Antibody Fv variants against a polyhydroxyalkanoic acid system protein

The target is a polyhydroxyalkanoic acid system protein from Thermotogae.

Target sequence: MKELSVIIEHTLGIEEAIKRLNKKIEELKSEYEGKFALDSTWEDDSLRFRLKAAGMKTEGSVKFADSTVTLSGKLPLTLAAFRGRIESTLRAELLKVLCDCD

Starting Fv, numbered sequentially along each chain: VH: QVQLQESGPGLVKPSQTLSLTCSFSGFSLSEGFVLIGWIRQPSGKGLEWLAHINADDYKAYNPSLKSRLTISKDTSKNQVSLKITSVTAADTAVYFCARFLVINPEQNSWGQGTLVTVSS VL: DIQMTQSTSSLSASVGDRVTITCRASQSVDNYLNWYQQKPGKAVKLLIYWASSLQSGVPSRFSGSGSGTDYTLTISSLQQEDFATYFCQQYYSTPYTFGQGTKLEIK

All structures and binding effects are computed predictions, not measurements.

1. The first design changes N to E at heavy position 54, in CDR-H2, where the asparagine hydrogen-bonds to the backbone of target A81 and rests against target F82. Adding this mutation to the binder should make binding weaker. The variant cannot be placed reliably on the target, but a longer, charged side chain probably fails to reproduce the amide's bond. The starting Fv remains the best design so far.

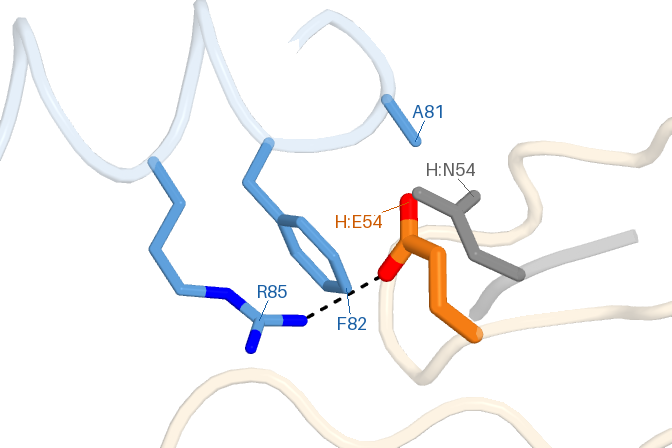
N to E at heavy position 54 beside target A81, F82 and R85, with the old side chain gray, the new one orange and target residues blue. Throughout, dashed lines are the polar contacts of just the one model drawn; the text follows the consensus of the predictions, so the two can differ.

2. This design changes D to H at heavy position 56, a CDR-H2 site that forms a salt bridge with target R85. In silico, the variant's affinity declines relative to the best design so far. Its contacts are uncertain, though a mostly neutral histidine would presumably lose the charge pairing with arginine. The aspartate stays.

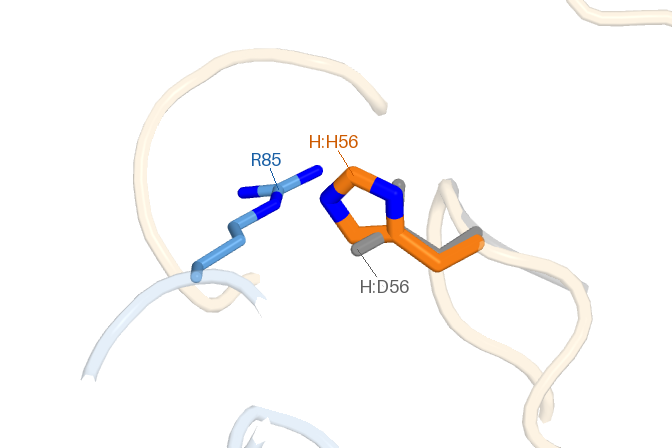
D to H at heavy position 56, overlaid on the earlier design's pose, with target R85.

3. The mutation N to M at heavy position 54 replaces the amide that contacts target A81 and F82. Judged against the best design so far, the variant's predicted hold on the target is looser. No dependable pose emerges. Methionine offers nonpolar surface, which probably cannot make up for the hydrogen bond, and it is not kept.

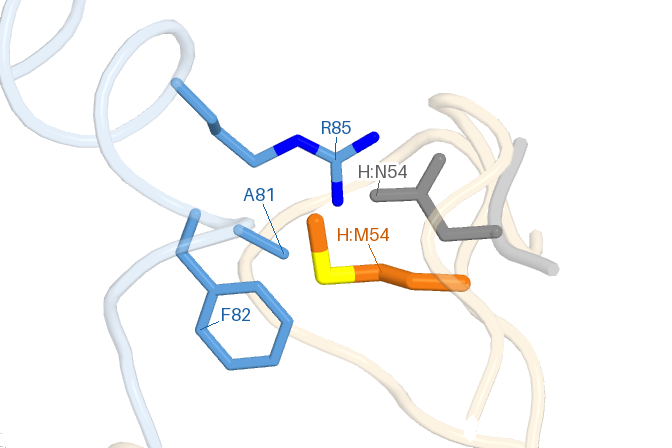
N to M at heavy position 54, with target A81, F82 and R85.

4. In CDR-H1, F to W at heavy position 33 enlarges a ring that lies against target F82 and I86. After this mutation, the computed affinity for the target is about the same. Tryptophan keeps both contacts and also reaches target R85, so the site appears to accept a larger aromatic without rewarding it. The phenylalanine is retained.

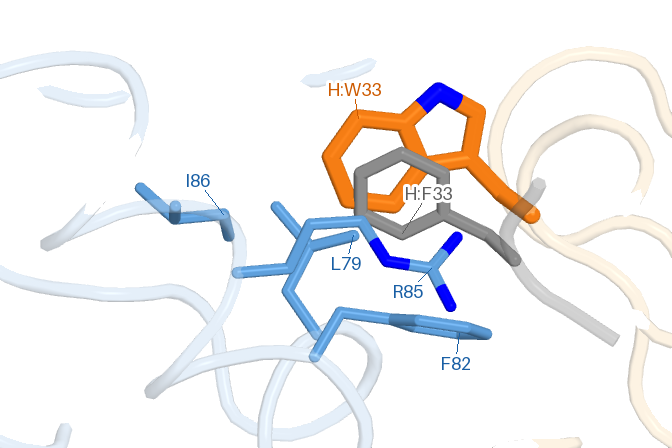
F to W at heavy position 33, with target L79, F82, R85 and I86.

5. This design combines F to I at heavy position 33 with Y to F at light position 32, in CDR-L1. Heavy F33 contacts target F82 and I86, while light Y32 contacts target M56 and T78. Against the target, the pair is predicted to make for a worse binder. The binding geometry is uncertain, and the cost could come from losing the heavy-chain ring, the light-chain hydroxyl or both. Neither mutation is kept.

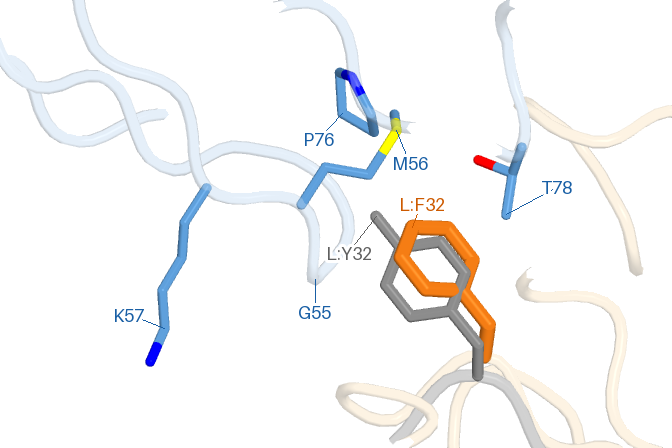
Y to F at light position 32, with target G55, M56, K57, P76 and T78.

6. In CDR-L3, Y to W at light position 91 alters a residue that makes a backbone hydrogen bond to target T78. Adding this mutation should make binding much tighter. The tryptophan sits against target T78, although the hydrogen bond is no longer seen. Its broader ring plausibly fills the space around the threonine more completely. This variant becomes the best design so far.

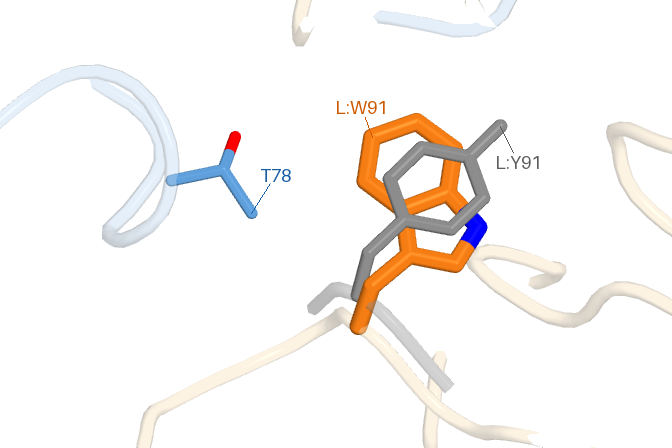
Y to W at light position 91, with target T78.

7. In CDR-H3, V to P at heavy position 102 replaces a valine that now touches target T78, L79 and F82. In silico, affinity improves over the best design so far. Proline keeps the same partners, while light W91 gains the backbone hydrogen bond to target T78 and heavy F33 loses a contact with target L79. The proline ring may hold the loop in a shape that suits this surface. The mutation is carried forward alongside light W91.

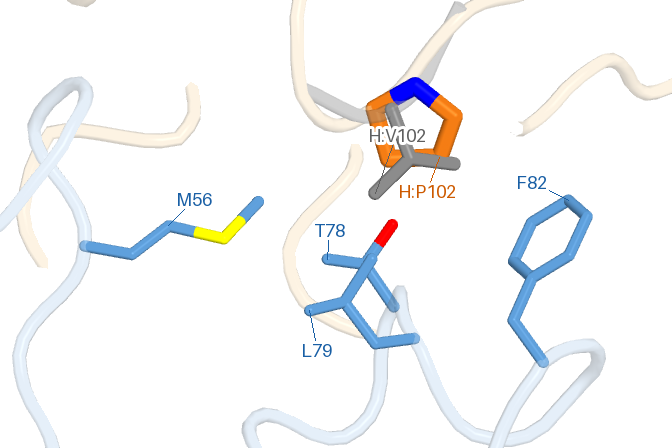
V to P at heavy position 102, with target M56, T78, L79 and F82.

8. This design changes Y to R at light position 96, in CDR-L3, where the tyrosine hydrogen-bonds to target T78. Compared with the best design so far, the variant's modelled hold is looser. Arginine only grazes that threonine, so the likely costs are the missing bond and a positive charge near a largely nonpolar patch. The tyrosine stays.

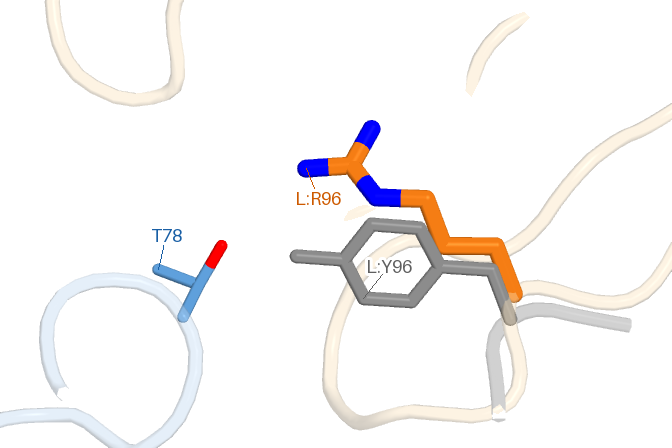
Y to R at light position 96, with target T78.

9. Here V to I at heavy position 34, in CDR-H1, accompanies S to D at light position 93, in CDR-L3. The valine makes marginal contact with target F82, and the serine lies against target L77. After these mutations, the predicted affinity is higher. Both new residues contact the target as the old ones do, so the contacts do not explain the gain, and neither mutation can be credited alone. Both enter the best design so far.

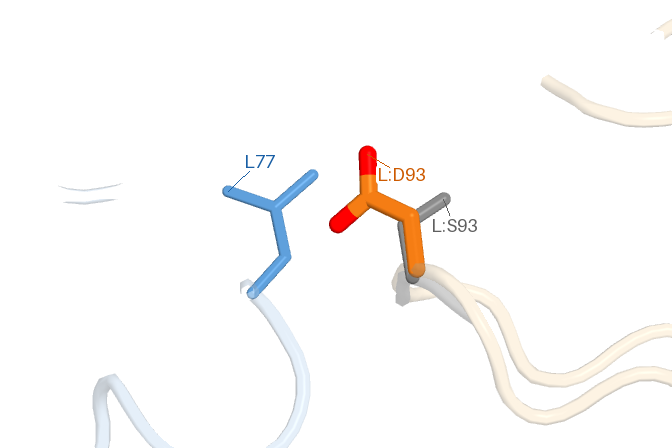
S to D at light position 93, with target L77.

10. This design makes two CDR-H3 mutations, I to V at heavy position 103 and Q to E at heavy position 107. The isoleucine rests on target M56 and L79, whereas the glutamine has no consistent target partner. The pair is expected to make for an essentially unchanged binder. The shorter valine only brushes target A54, M56 and L79, and the glutamate finds no stable contact either. Looser packing seems tolerable, at least in this combination, but neither mutation is adopted.

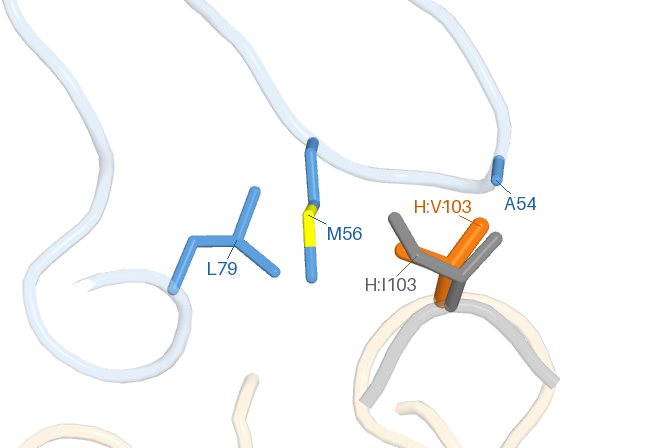
I to V at heavy position 103, with target A54, M56 and L79.

11. The mutations are Y to H at light position 32 and D to E at light position 93. The tyrosine now spans target M56, P76 and T78, and the aspartate touches target L77. Adding both should make binding much weaker. Histidine retains only target T78, glutamate still meets target L77, and light Y96 loses its hydrogen bond to target T78. Reduced coverage by the smaller, more polar ring is a plausible cause, though the glutamate may contribute. The pair is dropped.

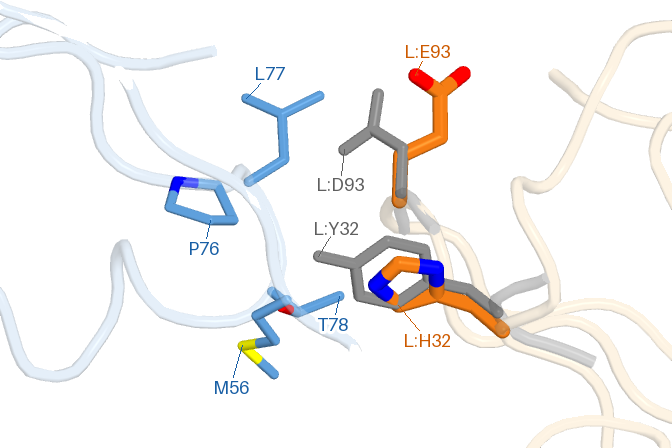
Y to H at light position 32 and D to E at light position 93, with target M56, P76, L77 and T78.

12. In CDR-H1, S to Q at heavy position 30 lengthens a residue that only skims target R85. In silico, the variant's affinity is on par with the best design so far. Glutamine's contact with the arginine is just as faint, suggesting a peripheral position that contributes little. The serine stays.

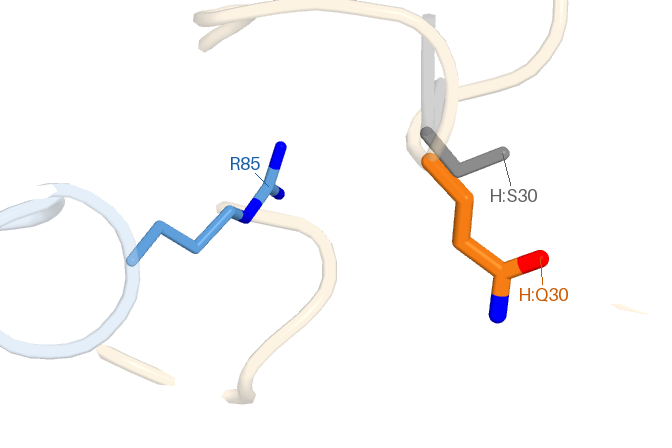
S to Q at heavy position 30, with target R85.

13. This design pairs G to W at heavy position 32, in CDR-H1, with N to F at heavy position 54. The glycine backbone hydrogen-bonds to target R85, and the asparagine bonds to the target A81 backbone while touching target F82. Judged against the best design so far, the predicted hold is far looser. Tryptophan hardly reaches target R85, phenylalanine lies against target A81, F82 and R85, and heavy P102 loses contact with target L79. Both hydrogen bonds disappear, which probably outweighs the added aromatic surface, though the two effects cannot be separated. Neither mutation is kept.

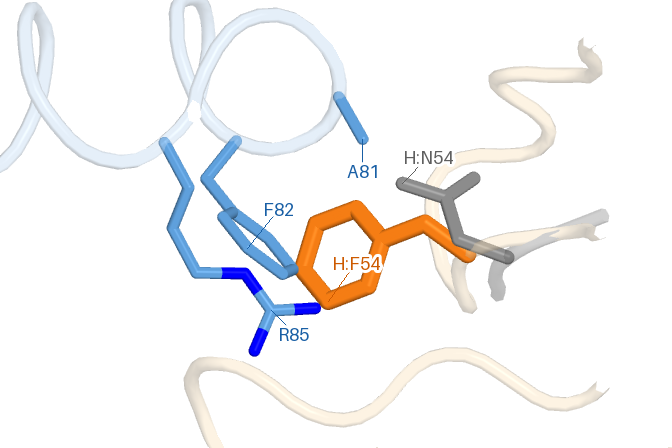
N to F at heavy position 54, with target A81, F82 and R85.

14. Here D to Y at heavy position 56 joins F to M at heavy position 100, in CDR-H3. The aspartate forms the salt bridge with target R85, and the phenylalanine lightly touches target T78. After these mutations, the computed affinity is far lower. The complex cannot be modelled with confidence. Loss of the negative charge would fit design 2, but the methionine may also disturb its loop. Both are discarded.

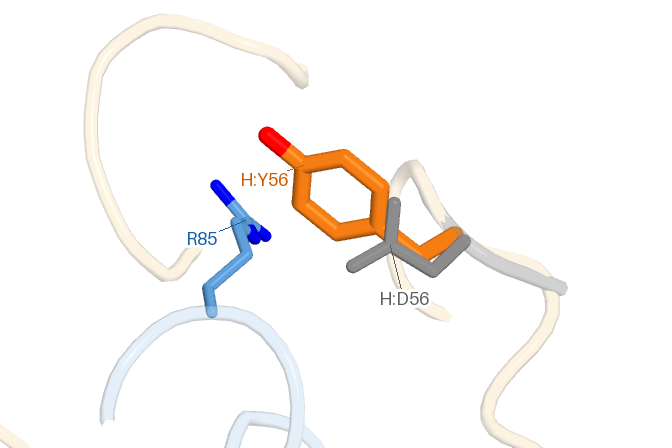
D to Y at heavy position 56, overlaid on the earlier design's pose, with target R85.

15. The mutation N to L at heavy position 54 puts a nonpolar group of similar size in place of the amide that meets target A81 and F82. Against the target, it is predicted to make for a far worse binder. Leucine touches both residues but makes no hydrogen bond. Heavy D56 also loses its salt bridge with target R85 and heavy Y58 loses contact with target A80, while heavy F33 gains contact with target R85. The asparagine may therefore help position its CDR-H2 neighbours, and it is retained.

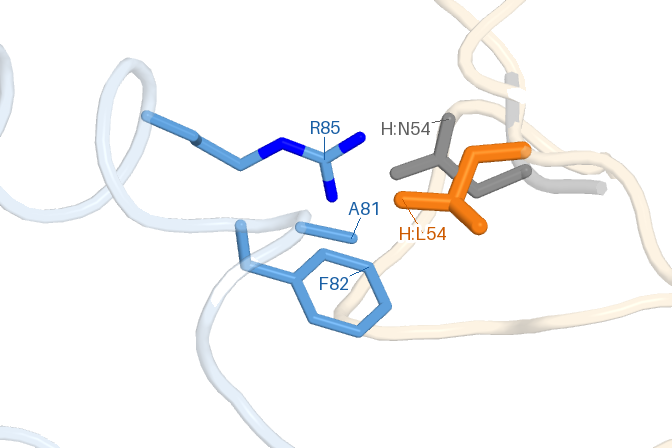
N to L at heavy position 54, with target A81, F82 and R85.

The best design overall is design 9, which carries Y to W at light position 91, S to D at light position 93, V to I at heavy position 34 and V to P at heavy position 102. Its interface is modelled with confidence, and it is predicted to bind far better than the starting Fv.

Final sequence: VH: QVQLQESGPGLVKPSQTLSLTCSFSGFSLSEGFILIGWIRQPSGKGLEWLAHINADDYKAYNPSLKSRLTISKDTSKNQVSLKITSVTAADTAVYFCARFLPINPEQNSWGQGTLVTVSS VL: DIQMTQSTSSLSASVGDRVTITCRASQSVDNYLNWYQQKPGKAVKLLIYWASSLQSGVPSRFSGSGSGTDYTLTISSLQQEDFATYFCQQWYDTPYTFGQGTKLEIK

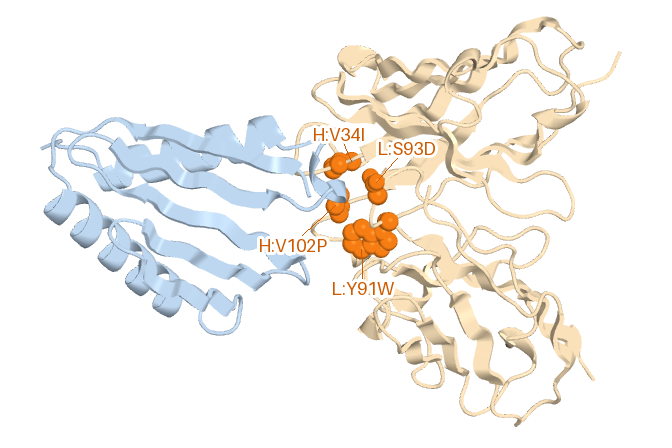
The final complex, with the target pale blue, the binder pale orange and the side chains that differ from the start as orange spheres.

The predictions favor a binder that surrounds target T78 and its nonpolar neighbours with rings. Tryptophan at light position 91 gives the largest gain, light Y96 supplies a hydrogen bond, and light Y32 covers target M56, P76 and T78. Proline is preferred to valine at heavy position 102, with an aliphatic residue at heavy position 103 facing target M56 and L79. Either phenylalanine or tryptophan serves at heavy position 33 against target F82 and I86. Heavy I34 and light D93 are favored as a pair, for reasons the contacts leave open.

Around target A81 and R85, the predictions favor small, precisely placed polar groups: asparagine at heavy position 54, aspartate at heavy position 56 and the backbone of heavy G32. The clearest thing to avoid is replacing heavy N54, since every design that does so fares worse, whether the substitute is acidic, aliphatic or aromatic. Removing the charge at heavy position 56 and placing arginine at light position 96 are also disfavored. Changes to light Y32 or heavy G32 warrant caution, although that evidence comes only from paired mutations.